User: How does a small helical binder grip a surface where greasy side chains lie among charged ones? The target is a DUF1893 domain-containing protein from Thermotoga, and the binder has 94 residues.

Target sequence: MEKNLLRSALKIFEKKDLSLLAYSGRSIFESKDSGLKPVVELFKRFDNLEGSLVIDKMVGKAAASFLLKMKPDHIHAKVISKPALKLMNEYGQSFSYDEKIPFVLGKDGKSMCPFEKLVLEMDDPEEIIRIVLSKFTSL

Starting binder: MSDLPSPGQSLAEVRRYFDRFARRFREFAANPGRRFDERQMDEATALMAAIFATGDPELYWEALVLHVEIHRAVSPRMAERVGRRFRAVARAAD

Co-folded model of the target and the binder:
Amino acid sequence: MEKNLLRSALKIFEKKDLSLLAYSGRSIFESKDSGLKPVVELFKRFDNLEGSLVIDKMVGKAAASFLLKMKPDHIHAKVISKPALKLMNEYGQSFSYDEKIPFVLGKDGKSMCPFEKLVLEMDDPEEIIRIVLSKFTSL
Amino acid sequence: MSDLPSPGQSLAEVRRYFDRFARRFREFAANPGRRFDERQMDEATALMAAIFATGDPELYWEALVLHVEIHRAVSPRMAERVGRRFRAVARAAD
Repeated sequence: MEKNLLRSALKIFEKKDLSLLAYSGRSIFESKDSGLKPVVELFKRFDNLEGSLVIDKMVGKAAASFLLKMKPDHIHAKVISKPALKLMNEYGQSFSYDEKIPFVLGKDGKSMCPFEKLVLEMDDPEEIIRIVLSKFTSL
Repeated sequence: MSDLPSPGQSLAEVRRYFDRFARRFREFAANPGRRFDERQMDEATALMAAIFATGDPELYWEALVLHVEIHRAVSPRMAERVGRRFRAVARAAD
């Protein structure tokens, strides 16, 4: 991963108050949407993210499962949950983070995020993606 | 021959060149049937190297955005060449 690329992308990520940024040299994806919407949209739009840098504001286990499937060259998480970090390490994904938390919290900042809770005990990213997509579209 | 931008120029000089080049390119891209040629490729490459040498993160990002715009506006063959040149310049700047 190129140091100047990450530094510049982080600067813009923060300045624009983004929730997700993906850069591959051929395309740029930016989103301010909350929750899993940006990662799900990214997943639907691209077959893979090889050659890319991804910056995500909050990486829980559900988001990590989508990102792992897309195989980006590097993921930088402003905040990563312990379940997500464990999954990243298990699959050998190159990543970095600013802060680690026990679990992703919901909108109230106190209770666990519904999607984090939904997938917490699941081990297979493919299964996690399938379950999340089923809940995401039905809701 | 016109002067190409070079590493070592001030941030202000490089930013002015970038703004003019970006404006010309966007006008060019808005005109269907126009072709991006080798001279414009060399100019863009030299500009990217000069920008990376400034160390300015915002100008660096603006250059990457312009690179994506160029990649989309040119033929697939030219797009492959643009991508290779910009990646090489970006790696050298690290």

Expert: It has to cover the nonpolar groups while leaving charges paired or in water. Here the binder's third helix lies across a target helix, strands and a loop, where target L5, I12, L21, Y23 and I28 are bordered by E2, K11, K15 and R26. All structures and binding outcomes here are computed estimates, not measurements. Each candidate is compared with the parent sequence, meaning the best design so far.

User: Binder E27, in helix 1, has no lasting contact with the target. Is the E27R variant predicted to hold on as well as before?

Expert: Yes, about as well. Arginine finds no steady partner either, which probably explains why reversing the charge matters so little. The change is not kept.

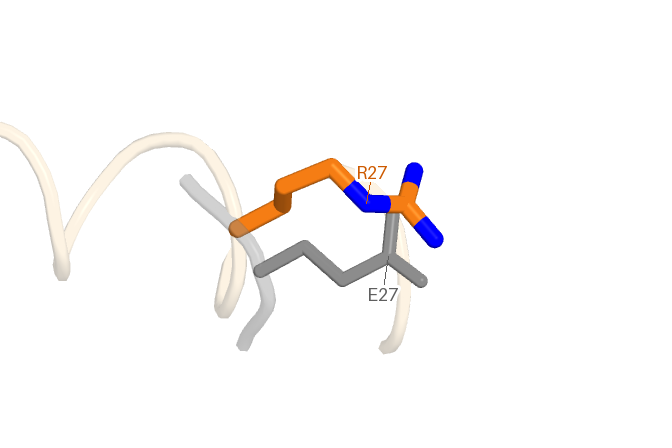
E27R, with the old side chain gray and the new one orange; target residues, blue in close-ups, are too distant to appear. Throughout, dashed lines are the polar contacts of just the one model drawn; only those that persist from model to model count as bonds in the text.

User: Binder V65, in helix 3, rests against target I28. Is it true that V65A would leave binding unaffected?

Expert: No, predicted binding drops, so valine stays. The candidate cannot be placed reliably on the target, but alanine is plausibly too short to maintain that nonpolar contact.

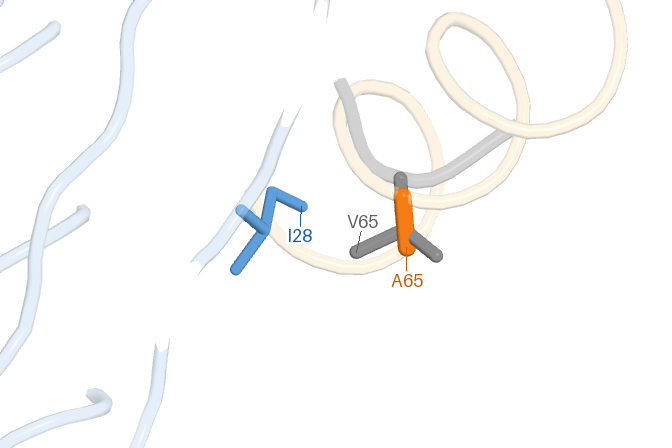
V65A laid onto the parent's pose, beside target I28.

User: Binder R91, in helix 4, only grazes target E2. Does R91K improve recognition?

Expert: No, predicted recognition is essentially unaffected, and the parent sequence stands. Lysine keeps the positive charge without a persistent contact, suggesting that the original touch contributes little.

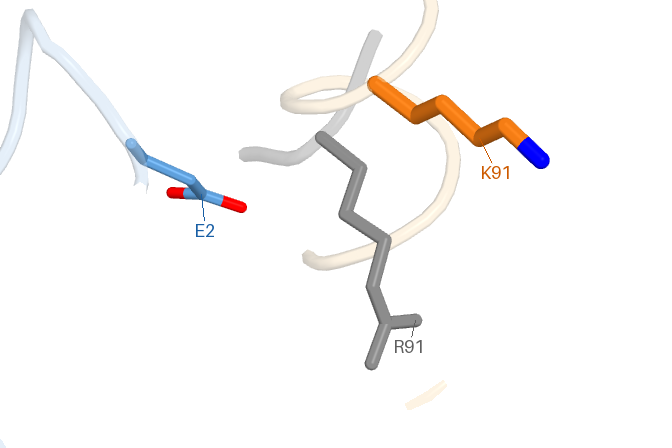
R91K near target E2.

User: Binder R87, in helix 4, has no steady target partner. The binder's terminal D94 hydrogen-bonds to target N4 and sits near the like charge of target E2. What do R87D and D94N together do to binding?

Expert: Nothing notable in the prediction, and neither is kept. Removing a repulsion might offset a cost elsewhere, but the pose is uncertain and the two effects cannot be separated.

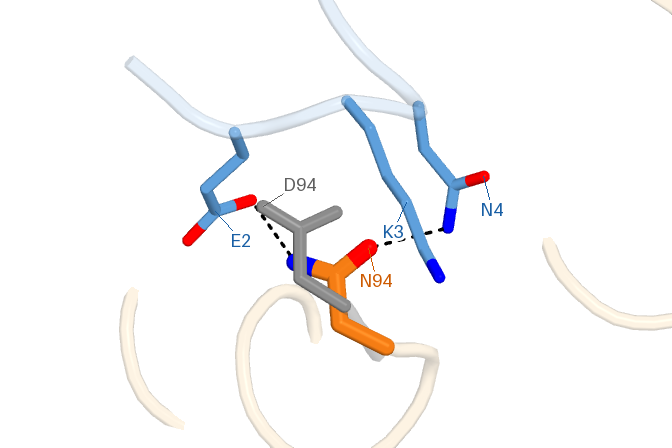
D94N with target E2, K3 and N4.

User: Binder R72, in helix 3, brushes target R26 and S27. What is the predicted consequence of R72M?

Expert: Decline. Arginine stays. There is no dependable placement for this candidate, and such light original contacts do not explain the loss.

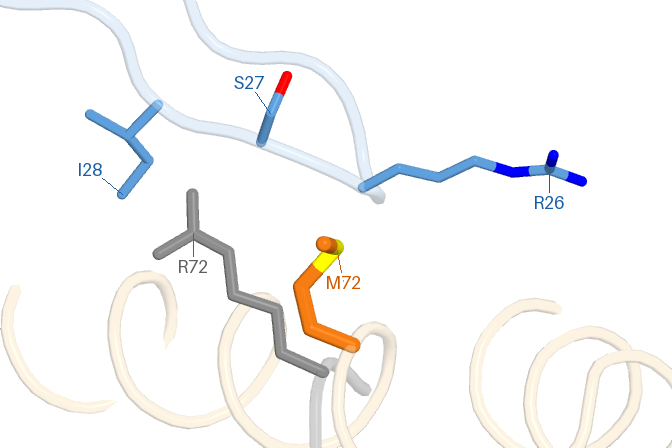
R72M with target R26, S27 and I28.

User: Neither binder M41, in helix 2, nor A63, in helix 3, consistently touches the target. With M41L and A63F, does the binder still hold on as well?

Expert: Yes, and it is predicted to hold far better, so this becomes the parent sequence. Neither new side chain makes steady target contact. Elsewhere, however, binder G55 gains a backbone hydrogen bond to target R7, and binder Y60 now leans against and hydrogen-bonds to target E2. Altered packing within the binder may present its binding face better, though neither change can be credited alone.

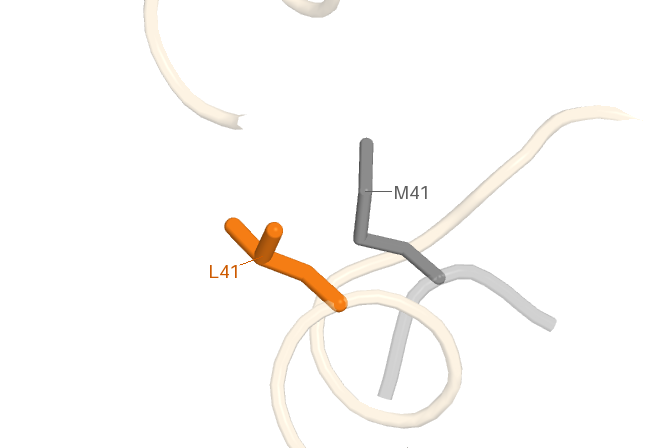
M41L, with no target residue near enough to draw.

User: Binder H71, in helix 3, lies against target R26. Would H71F leave binding unaffected?

Expert: No, predicted binding falls sharply, and histidine stays. The new geometry is unresolved. Phenylalanine keeps a ring but is larger and lacks histidine's polar nitrogens, so it may suit this charged loop poorly.

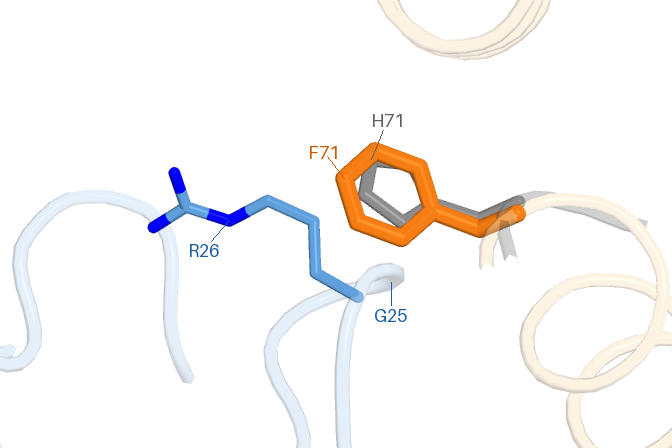
H71F with target G25 and R26.

User: In helix 3, binder E58 touches target K11 and forms a salt bridge with target K15, while binder H67 meets target G25. Do E58R and H67N together improve recognition?

Expert: No, predicted recognition worsens greatly, and both are dropped. No trustworthy pose emerges. Putting a positive charge beside two lysines in place of a salt bridge is a likely cost, but this pair does not isolate it from H67N.

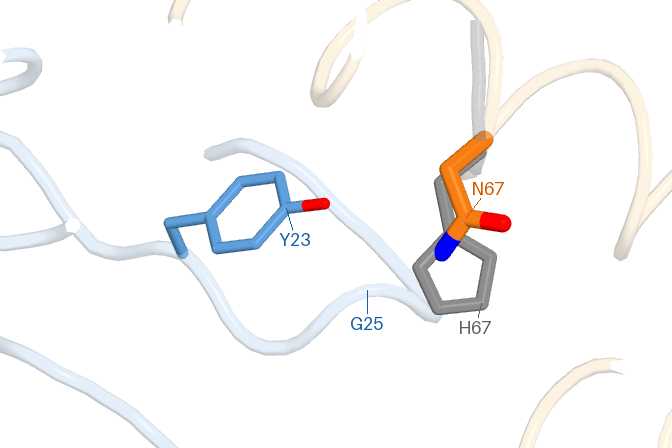
H67N laid onto the parent's pose, with target Y23 and G25.

User: Binder V68, in helix 3, nestles against target Y23 and the stretch from G25 to I28. What does V68G do to binding?

Expert: It greatly weakens predicted binding, so valine remains. The candidate's position is uncertain, but glycine removes the side chain that fills this spot and may also loosen the helix.

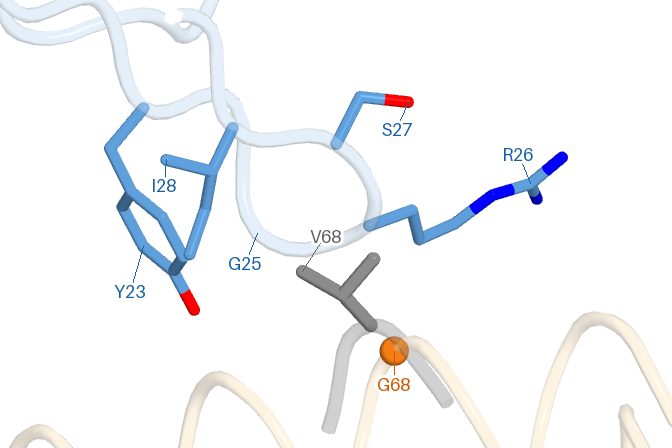
V68G with target Y23, G25, R26, S27 and I28.

User: Binder Q40, in helix 2, makes no sustained target contact. What verdict describes the predicted effect of Q40M?

Expert: Improvement. It joins the parent sequence. Methionine has no regular target partner either, so the contacts do not explain the gain; an effect on the binder's own fold is possible.

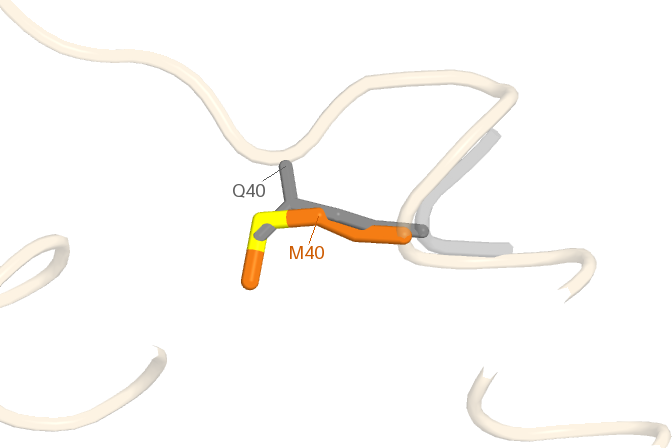
Q40M, with no target residue within drawing distance.

User: Binder D94, at the chain's end, now just skims target K3. Does the D94E variant hold on as well as before?

Expert: Yes, about as well by prediction, and the parent sequence is unchanged. Glutamate keeps the charge and settles on no target residue, consistent with a terminus that adds little.

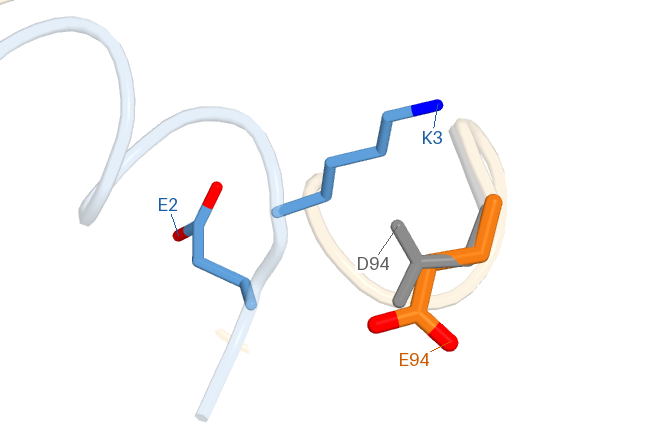
D94E with target E2 and K3.

User: Binder P57, at the start of helix 3, contacts target S8 and K11, with a backbone hydrogen bond to that serine. Would pairing P57T with D94E, near target K3, leave binding unaffected?

Expert: No, computed binding drops steeply, and neither is adopted. The pose is unreliable, but since D94E alone makes little difference, P57T is the likely cause. Proline's rigid ring may both fit the target helix and shape the start of its own.

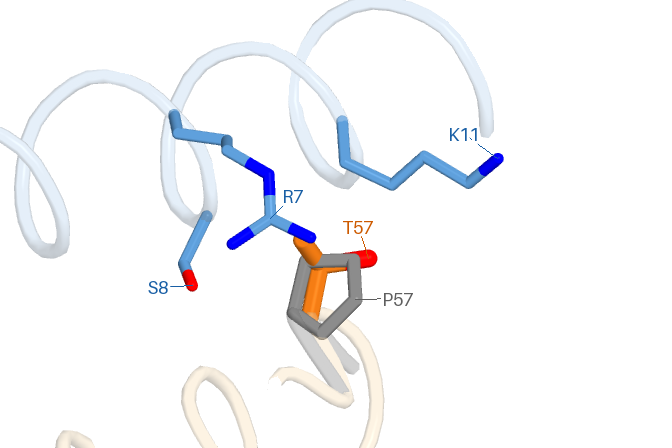
P57T laid onto the parent's pose, with target R7, S8 and K11.

User: Binder W61, in helix 3, reaches S8, A9 and I12 on the target's helix and L21 and Y23 on its strand. Does W61L improve recognition?

Expert: No, modelled recognition is far worse, so tryptophan is retained. The new contacts are uncertain. Leucine is also hydrophobic, but probably cannot span helix and strand as the broad indole ring does.

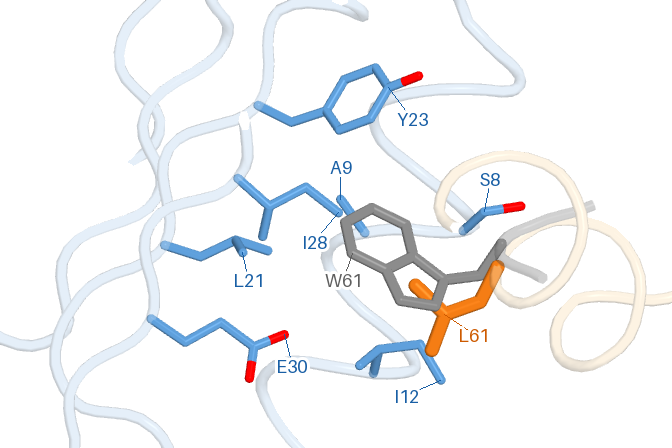
W61L laid onto the parent's pose, with target residues including A9, I12, L21 and Y23.

User: Binder F52, in helix 2, sits against target N4. What does F52L do to binding?

Expert: It strengthens predicted binding and is carried forward. Leucine touches the same asparagine, so no new partner accounts for the gain. A smaller, more flexible side chain may simply fit there more easily.

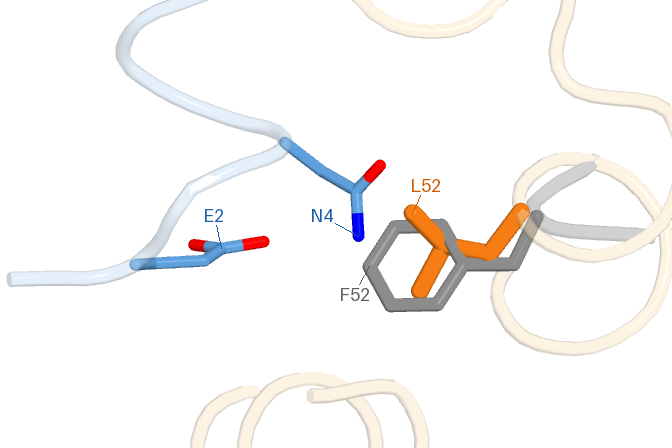
F52L with target E2 and N4.

User: Binder L64, in helix 3, contacts target L5 and Y23 and has a backbone hydrogen bond to that tyrosine. What is predicted for L64D?

Expert: Decline. The loss is large, and leucine stays. Although the candidate has no reliable placement, aspartate would probably bury a charge against nonpolar groups, giving up water without gaining a partner.

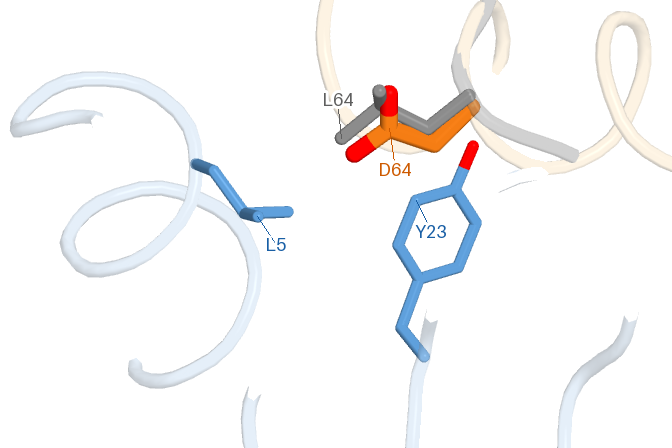
L64D laid onto the parent's pose, with target L5 and Y23.

User: L64F replaces that same leucine, and H67Q replaces the binder histidine beside target G25. With both, does the binder still hold on as well?

Expert: Yes, predicted binding is about level, and the pair is not kept. Binder F64 touches target L5, Y23, S24, G25 and I28, while binder Q67 has no stable contact. Nearby contacts shift too: binder Y60 and W61 reach target L5, for example, while binder V68 loses target Y23. Gains and losses may cancel, and position 64 appears to accept a larger nonpolar group, at least in this pairing.

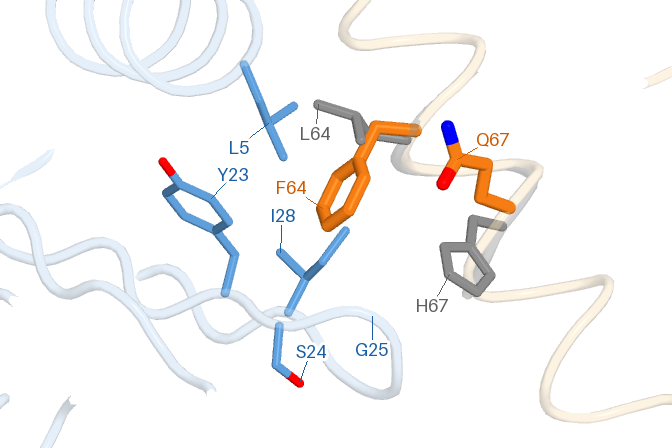
L64F and H67Q with target L5, Y23, S24, G25 and I28.

User: Binder A90, in helix 4, lies against target E2. Does A90L improve recognition?

Expert: No, predicted recognition worsens, so alanine stays. Leucine still meets target E2, but binder E58 loses its contact with target K11, and binder L64 loses target L5. The extra bulk may nudge helix 3 out of position.

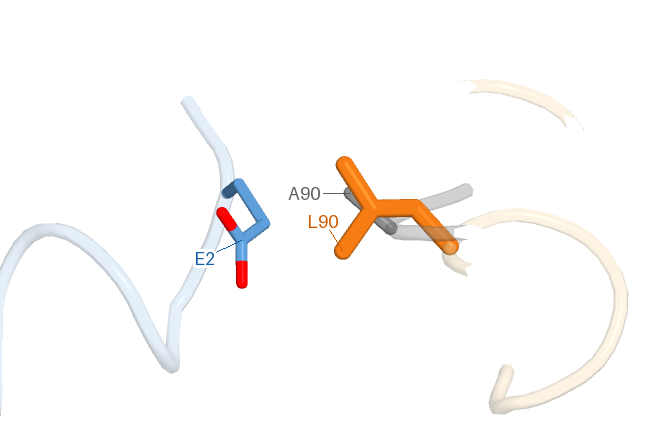
A90L beside target E2.

User: Which design ranks best overall?

Expert: The one carrying Q40M, M41L, F52L and A63F. It is predicted to bind far better than the start, and its interface is modelled with confidence.

Final binder: MSDLPSPGQSLAEVRRYFDRFARRFREFAANPGRRFDERMLDEATALMAAILATGDPELYWEFLVLHVEIHRAVSPRMAERVGRRFRAVARAAD

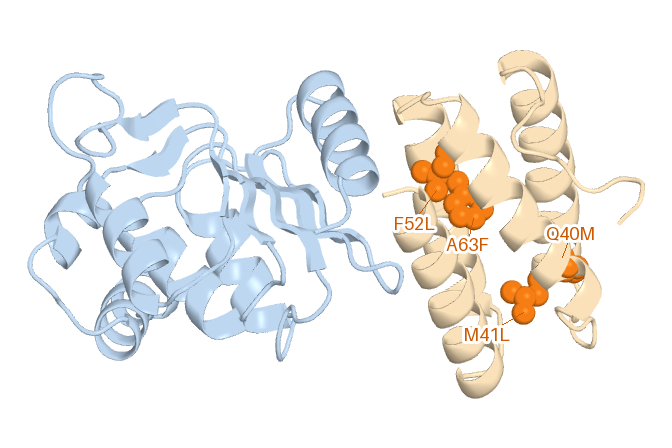
The final complex, with the target pale blue, the binder pale orange and side chains that differ from the start as orange spheres.

User: What does this target want from a binder?

Expert: The predictions favor a helix with a well-fitted nonpolar center. On the binder, that means a broad aromatic W61 spanning the target's helix and strand, a hydrophobic residue at 64 against target L5 and Y23, and valines at 65 and 68 covering target I28 and the adjoining loop. Around that center they favor binder P57 against target S8, H71 and R72 by target R26, and probably an acidic residue at 58 facing target K15.

Elsewhere on the binder, they favor leucine at 52, a small residue at 90 and, away from the interface, M40 and the L41 and F63 pair. They disfavor shrinking the central side chains, putting a negative charge at 64, adding bulk at 90, or trading the polar residues at 71 and 72 for nonpolar ones.